Biochemist: The target is a STAS/SEC14 domain-containing protein from Myxococcota.

Target sequence: MAKTKTFLYEVSGKAHIAVHGKVPPSDEEWQAYLDHIVNHVSEIRGVLVSTLGGGPSTAQRRAATEHWNRYGSTPKMAIMTVSPIVRGMVKALSWFLGTNLRAFALDDYENARKYLGLGETDIDEIAETVERLRGELGLPQQSAMGSRSPASERTRA

Starting minibinder: MTRREKLRQKLRDAVPVAETSDFGGITAYLDSVEAEFGLDYALKVFTDLMKEDPEYAKELYKNMFLN

In silico complex, binder last:
């Protein structure tokens, strides 16, 4: 099978960890993910999502909401992202709507773990899992990311 | 037209482009505002939009995150 996964996830300790690639998951990947969360919802303290900008489509987000409503309360969710804009948007939306969603810098595992109710000893395992899943998706490792808009991008025909 | 009105127009124009789960139209626009005017101003633009159009804020949240 030569298909490349666009989205990976697994349980690590008390956290459900998901890593997005650069595009939305396939619908098959997304449904398997939703089922996986439900099967582990009683075992986890929350969901940690690492993204470089990818995420589910509008239809996939609605499917997730329906899934959560059928099978249990929405767990706490921590989004790890490189974007200070996204972090600020999530903060503002959380104040407006009163949500179980928070956003953190891509390397801010300490505050993410505090939010999710995880122990200090869980940080290394979680970070290692995220980096391993990034590698499996062909994404940059966190230590190699100095993300910004590089001036080197040039338009050619 | 005021700066805020121009930003609102750009955000409205970007929403259809972001339908494929990439909220990049809105976030890319706000990233550009941040680069030129700073993070606090970019977030003020977003906050002002939420106040002017609360239903858009609700839909944006539902369509951008895993909730």
């Amino acid at each position: 099978m030569a298909k490349t996964k666009t989205f990976l996830y697994e349980v690590s300790g008390k956290a459900h960890i998901a890593v997005h690639g650069k595009v939305p998951p396939s619908d098959e990947e997304w449904q398997a993910y939703l089922d996986h969360i439900v099967n582990h919802v009683s075992e986890i303290r929350g969901v940690l999502v690492s993204t470089l900008g990818g995420g589910p489509s509008t239809a996939q987000r609605r499917a997730a909401t329906e899934h959560w409503n059928r099978y249990g309360s929405t767990p706490k969710m921590a989004i790890m992202t490189v974007s200070p804009i996204v972090r600020g948007m999530v903060k503002a939306l959380s104040w407006f709507l009163g949500t179980n969603l928070r956003a953190f810098a891509l390397d801010d595992y300490e505050n993410a773990r505090k939010y999710l109710g995880l122990g200090e000893t869980d940080i290394d395992e979680i970070a290692e899992t995220v980096e391993r899943l990034r590698g499996e998706l062909g994404l940059p490792q966190q230590s190699a990311m100095g993300s910004r808009s590089p001036a080197s991008e040039r338009t050619r025909a | 037209m005021t700066r805020r009105e121009k930003l609102r127009q750009k955000l409205r124009d970007a929403v259809p482009v972001a339908e494929t789960s990439d909220f990049g139209g809105i976030t890319a626009y706000l990233d550009s505002v941040e680069a030129e005017f700073g993070l606090d101003y970019a977030l003020k633009v977003f906050t002002d939009l939420m106040k002017e159009d609360p239903e858009y804020a609700k839909e944006l949240y539902k369509n951008m995150f895993l909730n």

All structures and binding changes here are computed predictions, unconfirmed by measurement.

Binder Phe46 rests against target Met89 and Ala92, while binder Leu66 grazes target Val49 and Arg61. Do Phe46→Tyr and Leu66→Ile make the association less stable?

Structural biologist: Yes, predicted stability falls, so the starting design remains the parent sequence. No reliable pose emerges to explain why.

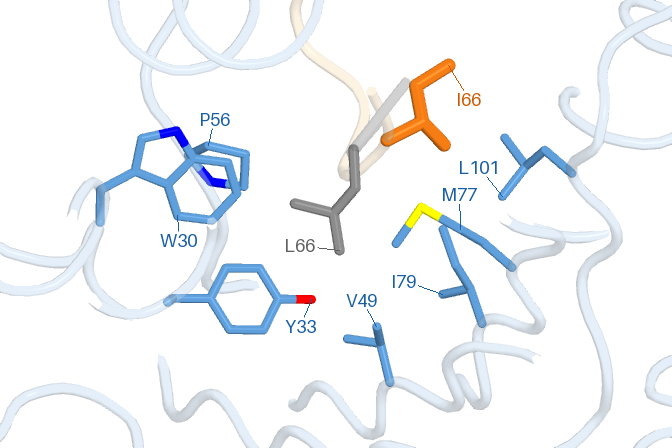
Leu66→Ile, with the old side chain gray, the new one orange, and target residues, including Val49 and Met77, blue. Dashes in these pictures mark polar contacts in a single prediction; a bond that most other predictions lack is treated as absent in the text.

Biochemist: Binder Asp31 skims target Ser83 and Ile85. Is Asp31→Arg, with Leu66→Val, an improvement over the parent sequence?

Structural biologist: No, it's predicted to be on par, and neither is kept. Arg31 also grazes target Val86, and Val66 just reaches target Leu101, so both positions stay peripheral.

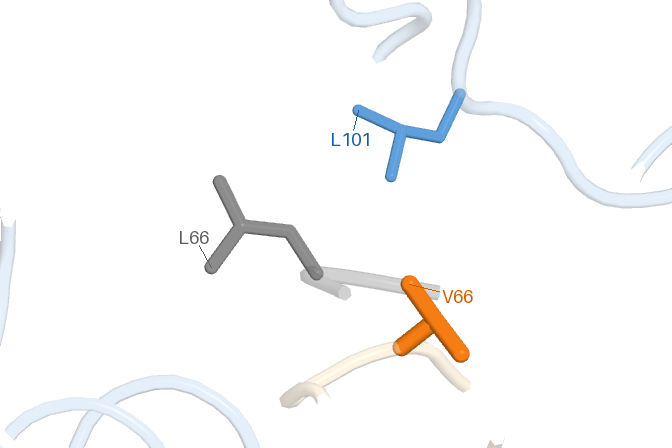
Leu66→Val near target Leu101, with the old binder laid onto the new pose.

Biochemist: Binder Lys58 brushes target Leu97. How does Lys58→Gly look for binding?

Structural biologist: Unremarkable, with modelled binding unchanged, so lysine stays. Glycine makes the same faint contact, suggesting that this side chain contributes little.

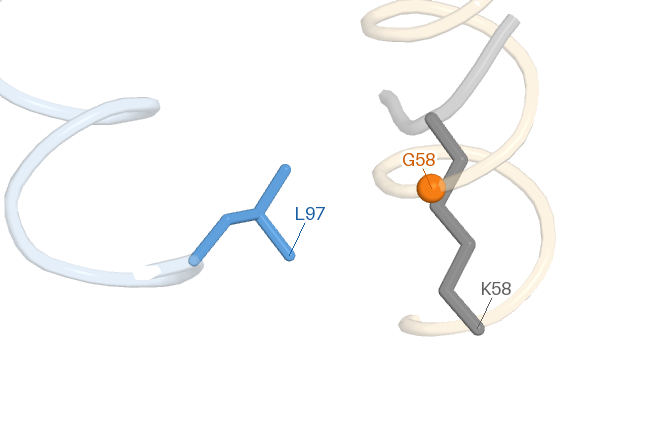
Lys58→Gly beside target Leu97.

Biochemist: Met50, in the binder's third helix, sits against target Ala92, Leu93 and Phe96. Does Met50→Ile reduce binding?

Structural biologist: No, it increases predicted binding and joins the parent sequence. Isoleucine keeps those partners, and binder Pro54 and Ala57 now meet target Phe96. The stiffer, branched side chain may seat this hydrophobic patch better.

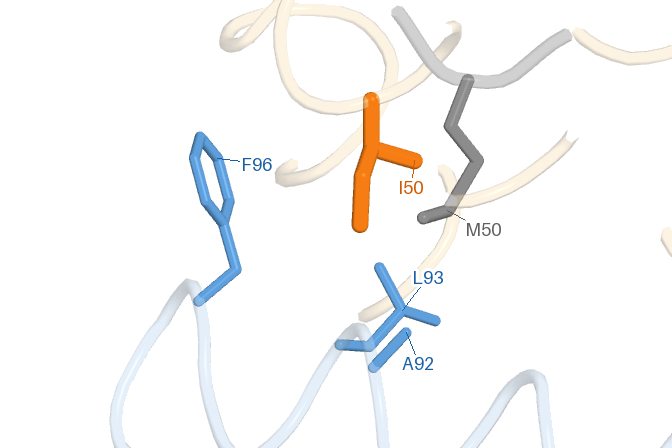
Met50→Ile with target Ala92, Leu93 and Phe96.

Biochemist: The backbone of binder Lys62 hydrogen-bonds to target Thr65. Does Lys62→Ile destabilize the association?

Structural biologist: Yes, the computed association is less stable, so lysine stays. Ile62 only brushes target Arg61 and Thr65; losing the hydrogen bond may outweigh the packing gained nearby.

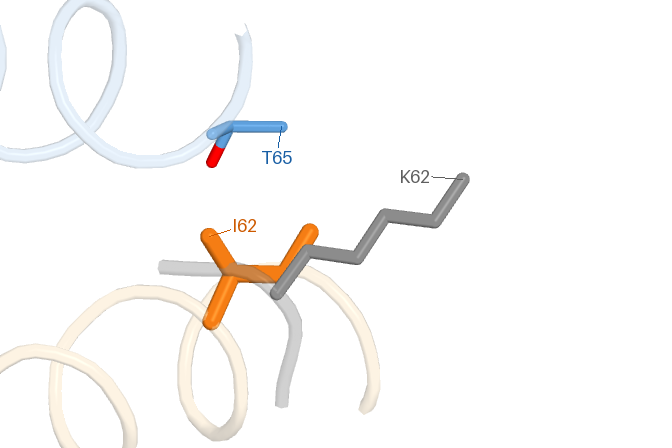
Lys62→Ile beside target Thr65.

Biochemist: Binder Leu30, in the second helix, lies against target Ile85 and Met89. Is Leu30→Arg, with Lys62→Arg at that hydrogen-bonding position, an improvement?

Structural biologist: No, it's a large predicted step backward, and both are dropped. There is no trustworthy pose. A charge against hydrophobic residues could be costly, but this round doesn't separate the substitutions.

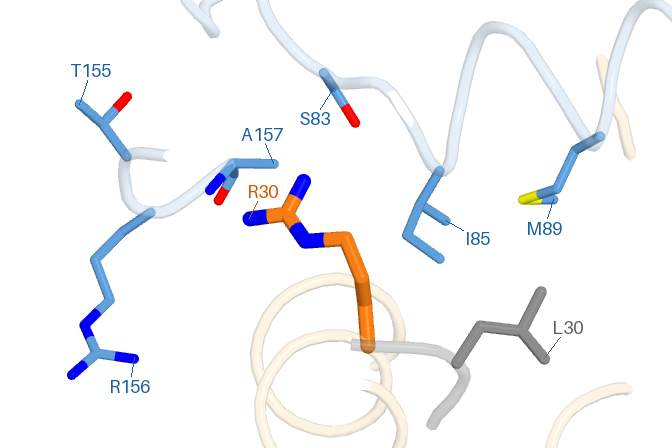
Leu30→Arg near target Ile85 and Met89, with the variant laid onto the earlier pose.

Biochemist: Binder Leu66 now lightly touches target Arg61, Met77 and Ile79. How does Leu66→Tyr look?

Structural biologist: Unremarkable: expected binding is about the same, so leucine stays. Tyrosine hydrogen-bonds to target His20 and nestles among target Trp30, Tyr33, Val49, Pro56 and Met77. These contacts don't explain the lack of gain.

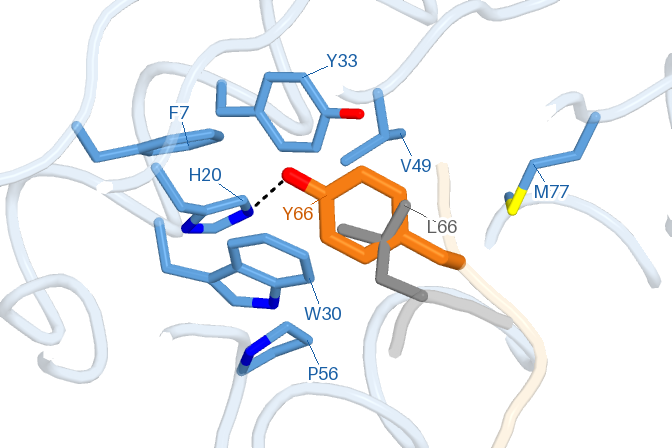
Leu66→Tyr among target His20, Trp30, Tyr33 and Met77.

Biochemist: Binder Asp31 just reaches target Ile85. Does Asp31→Trp reduce binding?

Structural biologist: Yes, it reduces predicted binding and is discarded. Tryptophan only grazes target Ala157, perhaps leaving its large ring mostly exposed.

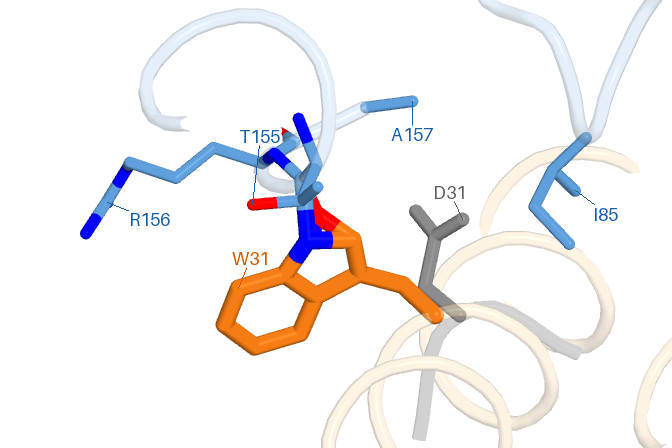
Asp31→Trp with target Ile85, Thr155, Arg156 and Ala157.

Biochemist: Back at the binder's loosely engaged Leu66, does Leu66→Glu make the association less stable?

Structural biologist: Yes, modelled stability drops, and the parent sequence stands. Glutamate finds no lasting partner, and binder Lys62 loses its bond to target Thr65. A charge probably suits these largely nonpolar surroundings poorly.

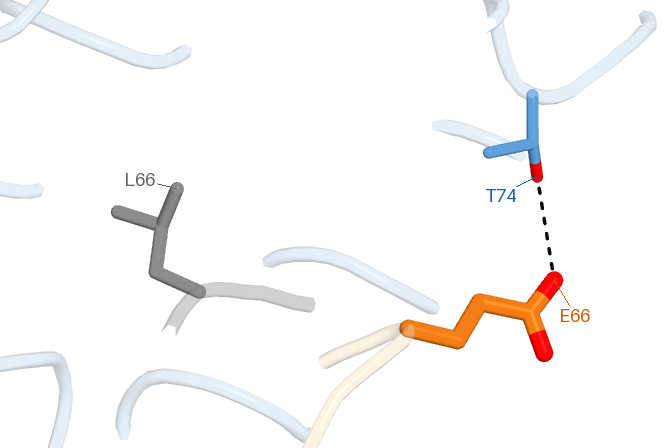
Leu66→Glu with target Thr74, the old binder laid onto the new pose.

Biochemist: In the binder's fourth helix, Ala57 meets target Phe96 and Phe65 meets target Met77, which Leu66 grazes. Do Ala57→Met, Phe65→Tyr and Leu66→Tyr improve on the parent sequence?

Structural biologist: No, the prediction is a step backward, so none is kept. Tyr65 adds target Pro56 and Tyr66 hydrogen-bonds to target Tyr33, but binder Met57 and Pro54 lack the earlier packing against target Phe96. Methionine may crowd that spot, though its effect isn't isolated.

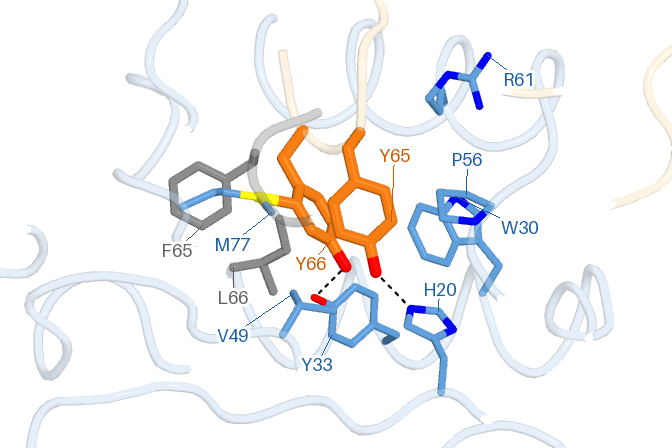
Leu66→Tyr and Phe65→Tyr near target Tyr33, Pro56 and Met77, with the old binder laid onto the new pose.

Biochemist: Binder Asp31 still skims target Ile85, and binder Leu66 skims target Arg61, Met77 and Ile79. How do Asp31→Glu and Leu66→Phe look?

Structural biologist: Promising: predicted binding improves, and both are carried forward. The longer Glu31 settles against target Ile85, while Phe66 enters a hydrophobic pocket including target Trp30, Tyr33, Trp68 and Met77. Binder Asn67 also gains hydrogen bonds to target His20 and Arg61. Either substitution could be responsible.

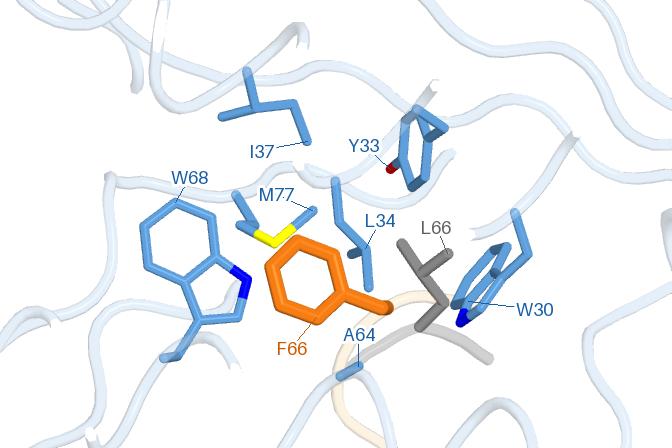
Leu66→Phe among target Trp30, Tyr33, Trp68 and Met77.

Biochemist: Binder Glu34, in the second helix, leans on target Ile85. Does Glu34→Phe reduce binding?

Structural biologist: No, it greatly increases computed binding and enters the parent sequence. The ring spans target Ile85 and Met89, and the pose shifts. The backbones of binder Ala18 and Ser21 now hydrogen-bond to target Arg61, and that of binder Glu19 to target Thr58. The gain may reflect both this repositioning and the hydrophobic contact.

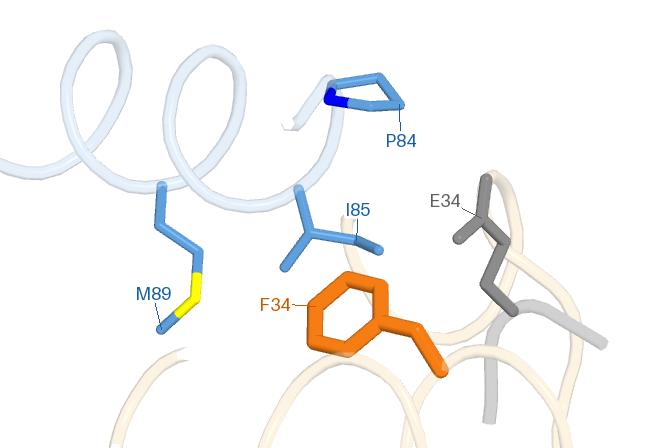
Glu34→Phe with target Pro84, Ile85 and Met89.

Biochemist: Binder Leu30 now rests on target Met89, and binder Lys58 brushes target Leu97. Do Leu30→Gln and Lys58→His destabilize the association?

Structural biologist: Yes, it's predicted to be less stable, so both are dropped. His58 sits closer against target Leu97, but Gln30 scarcely reaches target Met89, and those three new backbone bonds disappear. As with arginine, a polar residue at binder position 30 is a plausible but unisolated cause.

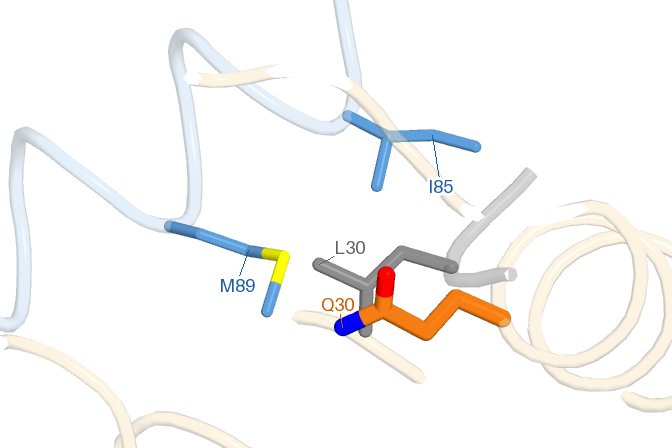
Leu30→Gln beside target Ile85 and Met89.

Biochemist: Binder Phe34 covers target Ile85 and Met89; binder Phe65 contacts target Ile79, Val90 and Leu101; binder Phe66 now lies on target Thr74. Are Phe34→Trp, Phe65→Leu and Phe66→Tyr an improvement?

Structural biologist: No, they're a large modelled step backward, and none stays. Trp34 trades target Met89 for Pro84, Leu65 only grazes target Ala64 and Met77, and Tyr66 hydrogen-bonds to target His20. The pose shifts and the same three backbone bonds vanish, which probably contributes.

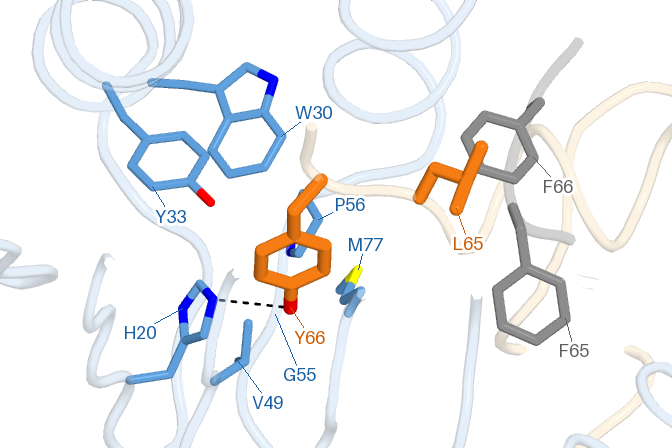
Phe66→Tyr and Phe65→Leu near target His20, Trp30 and Met77, with the old binder laid onto the new pose.

Biochemist: Binder Glu19 bonds through its backbone to target Thr58, binder Phe34 spans target Ile85 and Met89, and binder Leu43 covers target Gly88. How do Glu19→Asn, Phe34→Tyr and Leu43→His look?

Structural biologist: Poor; predicted binding deteriorates sharply, and the parent sequence stands. Asn19 has no steady partner, and Tyr34 trades target Met89 for Pro84, whose backbone hydrogen-bonds to binder His43. The pose shifts and loses those three backbone bonds again, a likely cost that can't be assigned to one substitution.

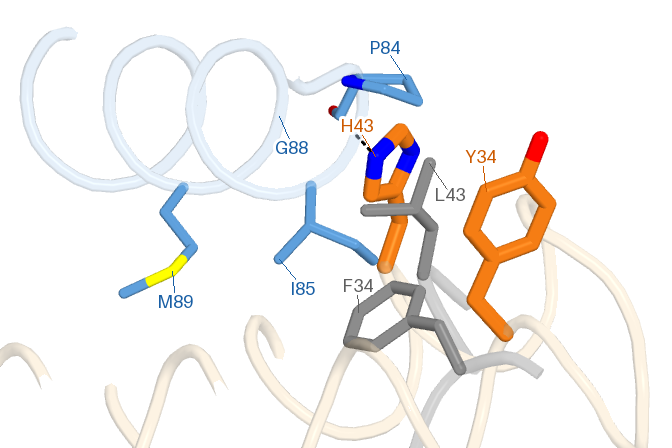
Phe34→Tyr and Leu43→His with target Pro84, Ile85, Gly88 and Met89.

Biochemist: Binder Phe23 lies on target Gly54, Gly55 and Val86, sharing a backbone hydrogen bond with target Pro56. Binder Phe34 still covers target Ile85 and Met89, while binder Ala42 has no steady contact. Do Phe23→Trp, Phe34→Glu and Ala42→Val reduce binding?

Structural biologist: No, they increase predicted binding, and all are kept. Trp23 retains the backbone bond and both glycines, extending its packing to target Pro56, Arg61 and Ile79. Binder Val42 and Glu34 meet target Ile85, while binder Gly24 and Thr27 hydrogen-bond to the backbone of target Gly53. These gains may offset giving up Phe34, but no substitution can be credited alone.

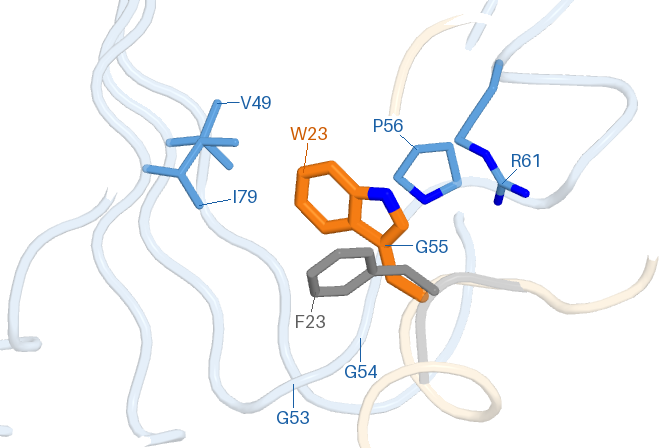
Phe23→Trp with target Gly54, Gly55, Pro56, Arg61 and Ile79.

Biochemist: Which design is best overall?

Structural biologist: That one, predicted to bind far better than the start, with a confidently modelled interface. It carries Phe23→Trp, Asp31→Glu, Ala42→Val, Met50→Ile and Leu66→Phe.

Final sequence: MTRREKLRQKLRDAVPVAETSDWGGITAYLESVEAEFGLDYVLKVFTDLIKEDPEYAKELYKNMFFN

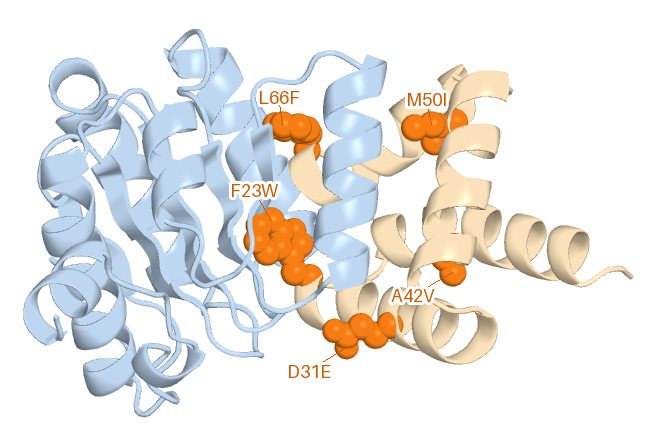
The final complex, with the target pale blue, the binder pale orange, and side chains that differ from the start as orange spheres.

Biochemist: What does this target want from a binder?

Structural biologist: The predictions favor hydrophobic coverage of the target's helical stretch from Pro84 to Leu97. Binder Leu30, Leu39, Val42 and Leu43 surround target Ile85, binder Phe46 and Ile50 cover target Ala92 and Leu93, and the binder's compact Pro54 and Ala57 meet target Phe96. They also favor aromatic residues at binder positions 23 and 65, both reaching target Ile79, and backbone hydrogen bonds to target Gly53, Thr58 and Arg61.

At binder position 34, phenylalanine helps greatly alone, yet the best combination has glutamate. Binder Phe66 ends up making a backbone bond to target Thr65, so its earlier pocket may be dispensable.

The predictions argue against Trp31, Ile62 and Glu66 in the binder. Less certainly, since these come with other substitutions, they disfavor polar residues at binder position 30, tryptophan or tyrosine at 34, and replacing Leu43, Phe46, Ala57 or Phe65.